The target was a LuxR family transcriptional regulator from Nocardioides.

Target sequence: MAAAEPLTPTPQERAQVPDGVLRPSLSPRERDVLRQLARGATYADIAAHLYVSENTVKTHVSSLYAKLAVSRRSDALAVARTLQLL

Starting binder sequence: SFRAAVLARIDPEQRGVFLRMTERYAGRALRLYRRTGSARRARRALLRRLVRAGYSRDAQAFMIIRFEELLRQQ

The two are predicted to dock like this:
């Protein structure tokens, strides 16, 4: 069993850590879906735009909302704007 | 303190959202604890969720500590 060495970043590595390290990391598809939601798109519109099924869109929205700790579209957009994810 | 250091790294305008997200993650874990009687299971589930969401180790620790605080208030 390999022991995990505690990682203490150097001062240079700390200076390069973006502020976003303390916010969720969205997949490319989750970010695409988020951008479409911000434009007022319906799930059907998003599915057509991204060439996926509506069920796939629903899955991405569910994952996106879980990462943002929200349950509503308007809350997701407000959080995303505050965290500069758009 | 560790909590103060983590918050200082977050832009002031984003801190409120970060704290609200922390309460929601920790609260969900507390509900699992209440259902199962197992703090260990609830902590593990919280950690897995935070890892999947891509939070840094410092953010994960921040939110776990909040869960532990909520446990002590039970």
């Amino acid at each position: 069993m390999a022991a995990a060495e505690p990682l203490t970043p150097t001062p240079q590595e700390r200076a390069q850590v973006p502020d976003g390290v303390l916010r969720p990391s969205l997949s490319p598809r989750e970010r695409d879906v988020l951008r479409q939601l911000a434009r007022g798109a319906t799930y059907a519109d998003i599915a057509a735009h991204l060439y996926v099924s509506e069920n796939t869109v629903k899955t991405h929205v569910s994952s996106l909302y879980a990462k943002l700790a929200v349950s509503r579209r308007s809350d997701a957009l407000a959080v995303a704007r505050t965290l500069q994810l758009l | 303190s560790f909590r103060a250091a983590v918050l200082a790294r977050i832009d002031p305008e984003q801190r409120g959202v970060f704290l609200r997200m922390t309460e929601r993650y920790a609260g969900r874990a507390l509900r699992l604890y209440r259902r199962t009687g197992s703090a260990r299971r609830a902590r593990r589930a919280l950690l897995r969720r935070l890892v999947r969401a891509g939070y840094s180790r410092d953010a994960q620790a921040f939110m776990i500590i909040r869960f532990e605080e909520l446990l002590r208030q039970q």

All complexes described here were modeled, so both the structures and the binding outcomes are predictions rather than measurements.

The first variant, Q14D in helix 2 of the binder, had lower predicted affinity than the starting design. Q14 had donated a hydrogen bond to the backbone of target T82 and rested against T82 and L83. The shorter aspartate lay against target L22 instead, and the binder shifted, making new contacts along helix 2 but pulling its V17 away from target V79 and T82, and its M21 away from target P24.

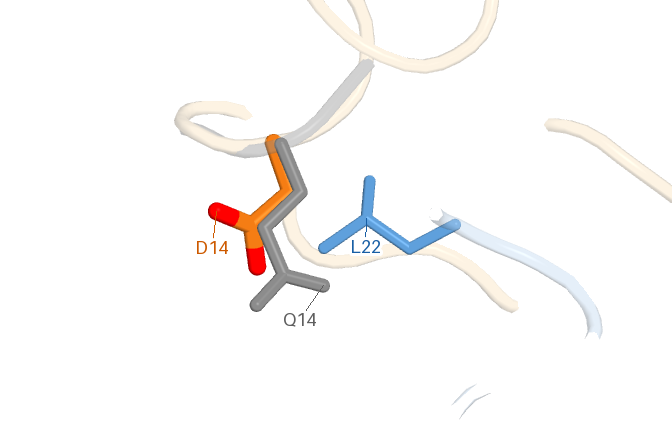
Q14D beside target L22, with the old binder laid onto the new pose, the old side chain in gray, the new one in orange and the target in blue. Dashes in these pictures mark polar contacts in a single prediction; some don't hold up in repeat predictions, and the text doesn't count them.

G54H, in the loop after binder helix 3, was expected to reduce affinity greatly. The glycine had only grazed target R23 and S25, and with histidine the binder could not be placed reliably. The loop may need the small size or backbone freedom of glycine.

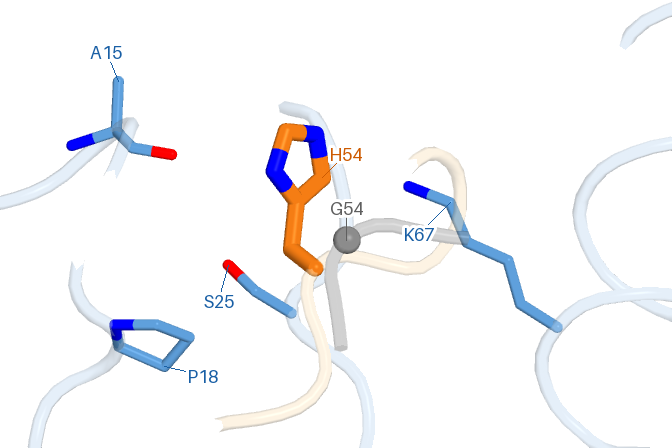
G54H with target A15, P18, S25 and K67.

With E13D, early in helix 2, predicted affinity was essentially unchanged. Both acids made only glancing contact with target T82, so shortening the side chain apparently sacrificed little.

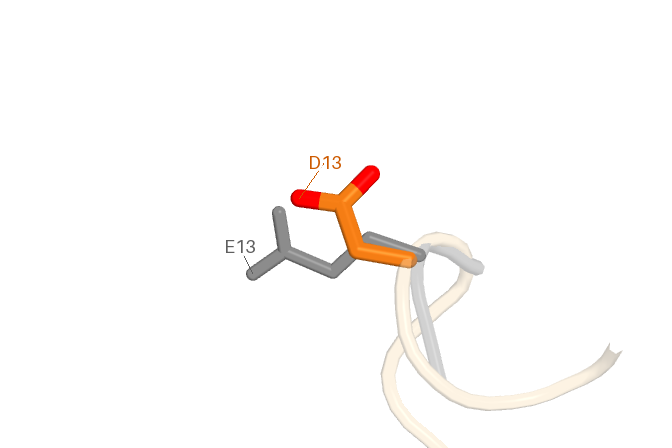
E13D, with the old binder laid onto the new pose and no target residue near enough to draw.

A53E, at the end of helix 3, was computed to be highly unfavorable. The alanine had nestled against target K67 while its backbone hydrogen-bonded to that of target S25. No dependable binding mode emerged with glutamate, perhaps because such a close approach of the backbones left no room for it.

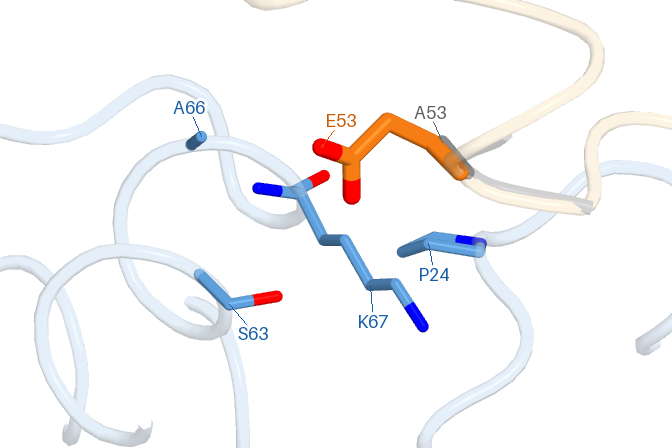
A53E laid onto the earlier pose, near target P24, S63, A66 and K67.

E13L left predicted affinity about where it had been. Leucine, like the acids, merely brushed target T82, suggesting that neither charge nor hydrophobicity mattered much at this edge of the interface.

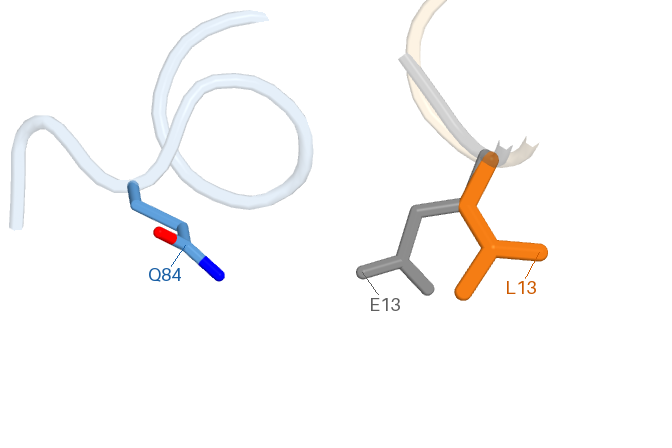
E13L with target Q84.

Predicted affinity decreased sharply with Q14L. Leucine is close to glutamine in size, but its side chain cannot hydrogen-bond to the backbone of target T82. The variant had no well-defined placement, which suggested that hydrophobic contact with target T82 and L83 could not substitute for that bond.

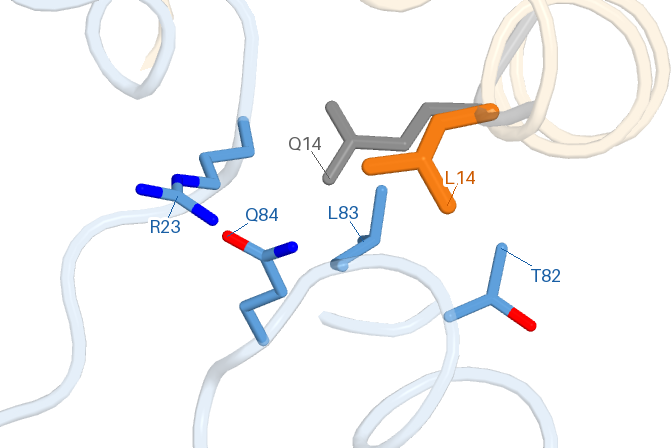
Q14L laid onto the earlier pose, with target R23, T82, L83 and Q84.

I10V, in the loop between helices 1 and 2, was expected to enhance affinity, and it replaced the starting sequence as the best design so far. Both residues lay against target L22. Valine keeps the branched, nonpolar shape with one carbon fewer and may have fitted more easily, though the contacts alone did not explain the gain.

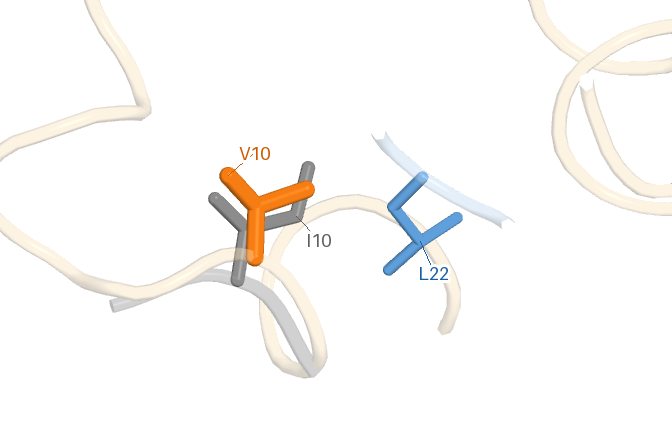
I10V beside target L22, with the old binder laid onto the new pose.

Adding A59E, in helix 4, gave what was expected to be a much weaker binder. The alanine methyl group had sat against target L22, and the glutamate variant found no convincing fit. A larger, charged group would probably be costly to bury against that leucine.

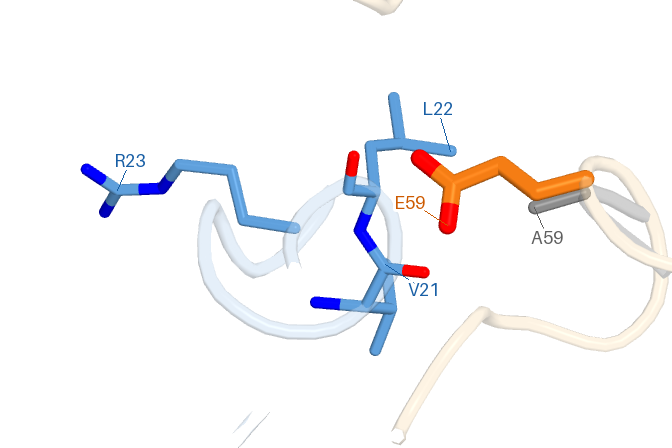
A59E laid onto the earlier pose, with target V21, L22 and R23.

The double change V17L/Y25D in helix 2 was computed to be strongly unfavorable. Binder V17 had fitted among target V79, T82 and L83, while Y25 had touched target A69 and hydrogen-bonded to the backbone of A66 and K67. The variant could not be positioned with confidence. Crowding by leucine or the short, charged aspartate could have been responsible, but their effects were not separated.

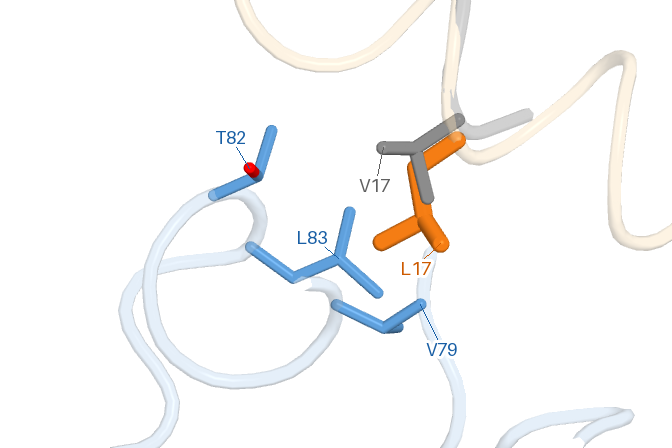
V17L laid onto the earlier pose, among target V79, T82 and L83.

Y55L, in the loop before helix 4, was computed to be roughly neutral and was not kept. Tyrosine had spread across target L22, R23 and P24, whereas leucine reached only P24, and the backbone hydrogen bond between binder S56 and target V21 disappeared. Nonpolar contact with the proline may have been enough to hold the loop.

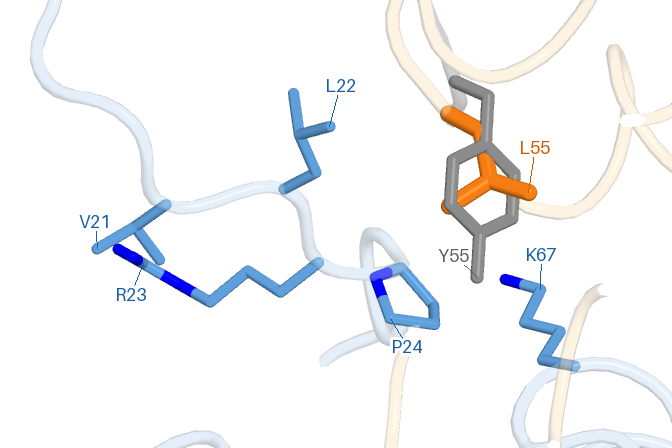
Y55L with target V21, L22, R23, P24 and K67.

When Q14D was tried again, now alongside V10, predicted affinity was far lower than for the best design so far. This time no credible alternative placement appeared. Aspartate is shorter than glutamine and lacks its amide donor, so the result again pointed to the bond with target T82.

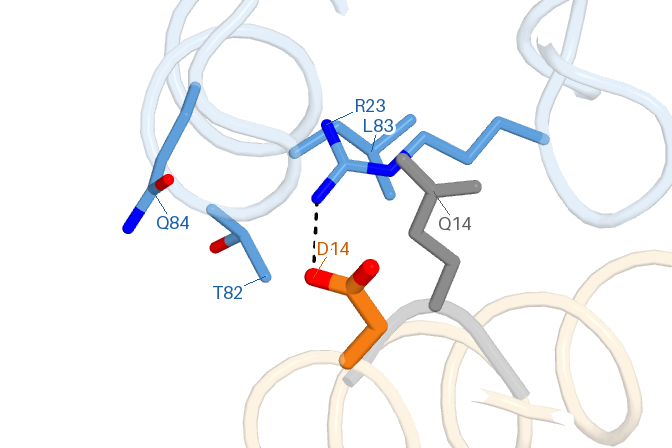
Q14D with target R23, T82, L83 and Q84.

R24L, in helix 2, was expected to reduce affinity substantially. The arginine had leaned on target A69 and hydrogen-bonded to its backbone, and with leucine the arrangement of the complex became uncertain. Either the lost polar contact or the shape of leucine may have been costly in this sequence.

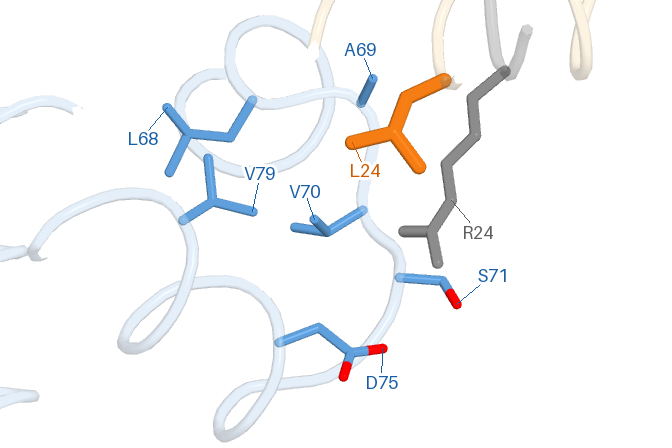
R24L with target L68, A69, V70, S71, D75 and V79.

Predicted affinity decreased with R49S in helix 3. Arginine had reached target A66, whereas serine made no lasting contact with the target, presumably because it was too short to span the gap.

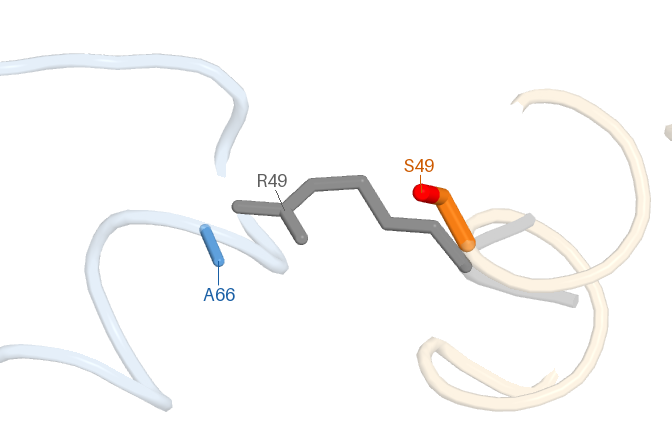
R49S with target A66.

Y25M was computed to be favorable and joined I10V in the best design so far. Methionine stayed against target A69 but gave up the hydrogen bonds to the backbone of A66 and K67. Binder M21 also lost touch with target P24, and binder Y55 with target R23. These losses did not account for the improvement, although a flexible, nonpolar chain may suit A69, and the tyrosine's hydrogen bonds may have barely repaid the cost of shedding water.

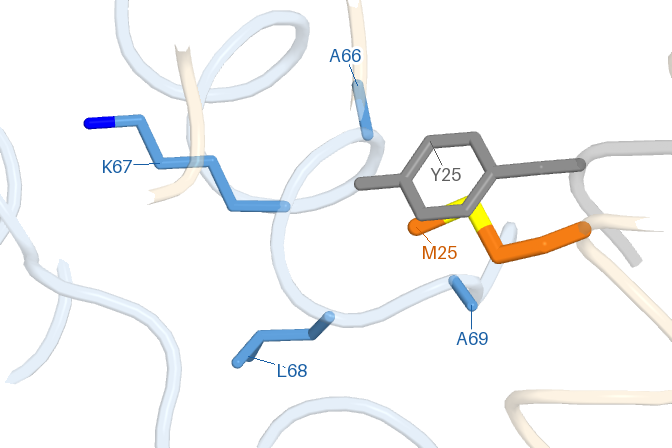
Y25M with target A66, K67, L68 and A69.

With R24V/Y55F, predicted affinity increased, and both changes were carried forward. V24 still touched target A69, without the hydrogen bond to its backbone or the salt bridge to target D75 that arginine had made in the preceding design. There, Y55 had contacted target P24 and hydrogen-bonded to the backbone of K67. Lacking the hydroxyl, F55 lay across target L22, R23 and P24, and binder M21 regained P24.

Better nonpolar packing may have outweighed the lost polar bonds, but neither change could be credited alone. Arginine at binder position 24 was evidently dispensable here, so the earlier R24L result may have reflected leucine's shape or the different residues then at positions 25 and 55.

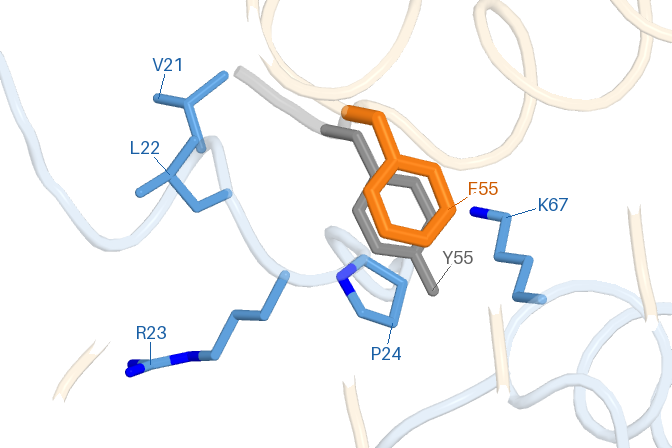
Y55F with target V21, L22, R23, P24 and K67.

The R20L variant, changed in helix 2, was expected to be a weaker binder than the best design so far. Neither residue engaged the target consistently, so the contacts offered no explanation. An indirect effect of removing a surface charge was possible.

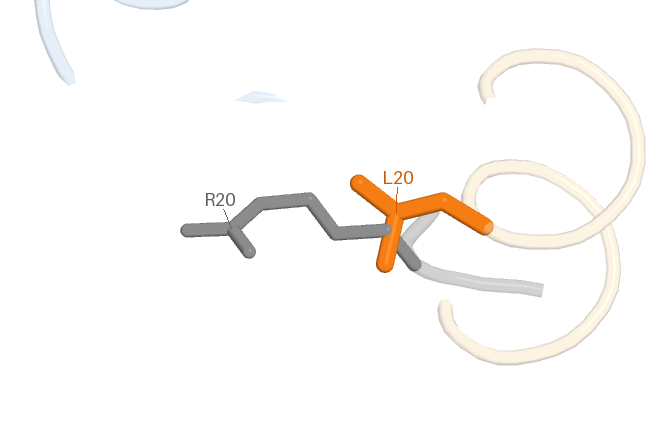
R20L, with no target residue near enough to draw.

Q14M made predicted affinity much lower. Methionine touched target L22, L83 and Q84, but both the packing and the hydrogen bond at T82 were gone. Together with the aspartate and leucine variants, this suggested that the site needed a hydrogen-bond donor with the reach of glutamine.

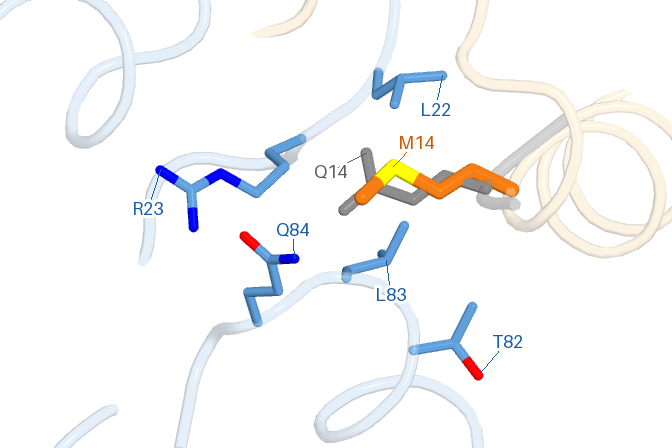
Q14M with target L22, R23, T82, L83 and Q84.

F55V was computed to be very unfavorable. The ring had covered target L22, R23 and P24, and valine yielded no trustworthy complex. Since tyrosine, phenylalanine and, in an earlier design, leucine had all been accommodated, valine probably lacked the necessary reach, and aromaticity itself seemed less important.

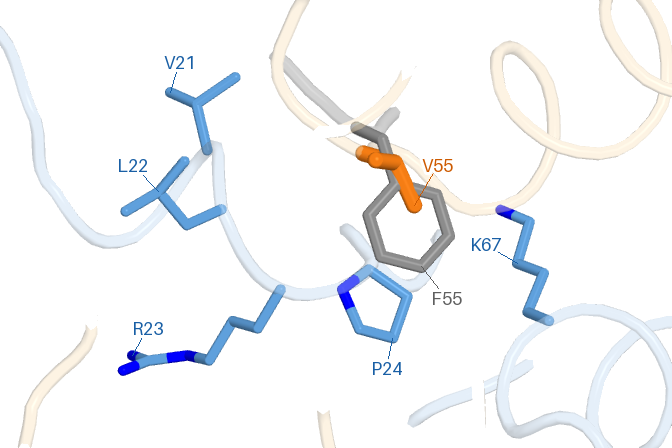
F55V laid onto the earlier pose, with target V21, L22, R23, P24 and K67.

For A53K, predicted affinity decreased steeply. Alanine had fitted against target K67 and shared a backbone hydrogen bond with S25, but the lysine variant had no settled position. Repulsion from target K67 might have contributed, yet glutamate had fared similarly, making limited space the simpler explanation for both.

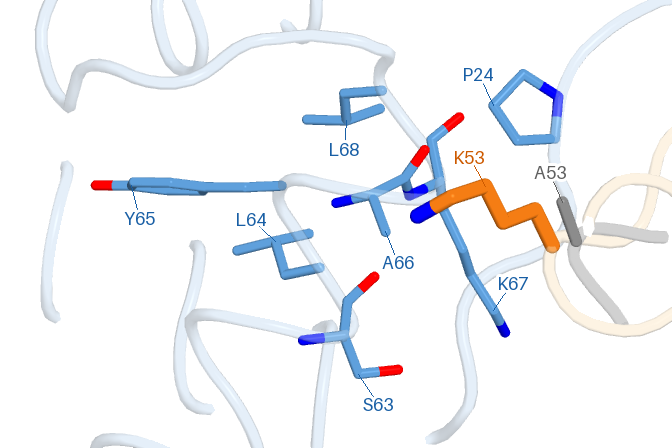
A53K laid onto the earlier pose, near target P24 and S63 through L68.

The best design overall was I10V/R24V/Y25M/Y55F. It was expected to be a much stronger binder than the starting design, and its interface was modeled with confidence.

Final binder sequence: SFRAAVLARVDPEQRGVFLRMTEVMAGRALRLYRRTGSARRARRALLRRLVRAGFSRDAQAFMIIRFEELLRQQ

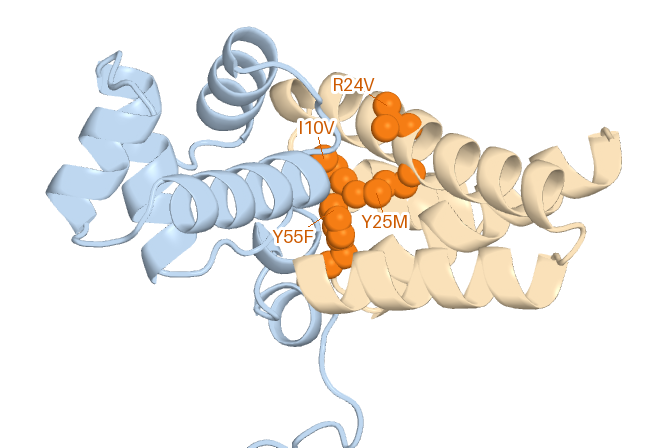
The whole final complex, with the target in pale blue, the binder in pale orange and the side chains that differ from the start as orange spheres.

The predictions favored a largely nonpolar interface, located by hydrogen bonds to the target's backbone. Around target L22 and P24, they favored a compact valine at binder position 10, alanine at 59 and a large hydrophobic side chain at 55, where the best design had phenylalanine. On either side, the backbones of binder A53 and S56 bonded to target S25 and V21, and binder R9 formed a salt bridge with target D19, whose contribution was not tested. On helix 2, glutamine was strongly preferred at 14, where it bonded to target T82. Binder V17 and M21 together covered the patch formed by target L68, V79 and L83. Near target A69, methionine was favored at binder position 25, and valine was accommodated at 24 in the company of M25 and F55.

The predictions argued against bulky or charged residues at binder positions 53, 54 and 59, replacement of Q14, a side chain as short as valine at 55, and the V17L/Y25D pair. They also favored keeping the binder's arginines at 20 and 49, and disfavored leucine at 24 in the sequence where it was tried. Binder position 13 accepted acidic and nonpolar residues alike with little change in predicted affinity.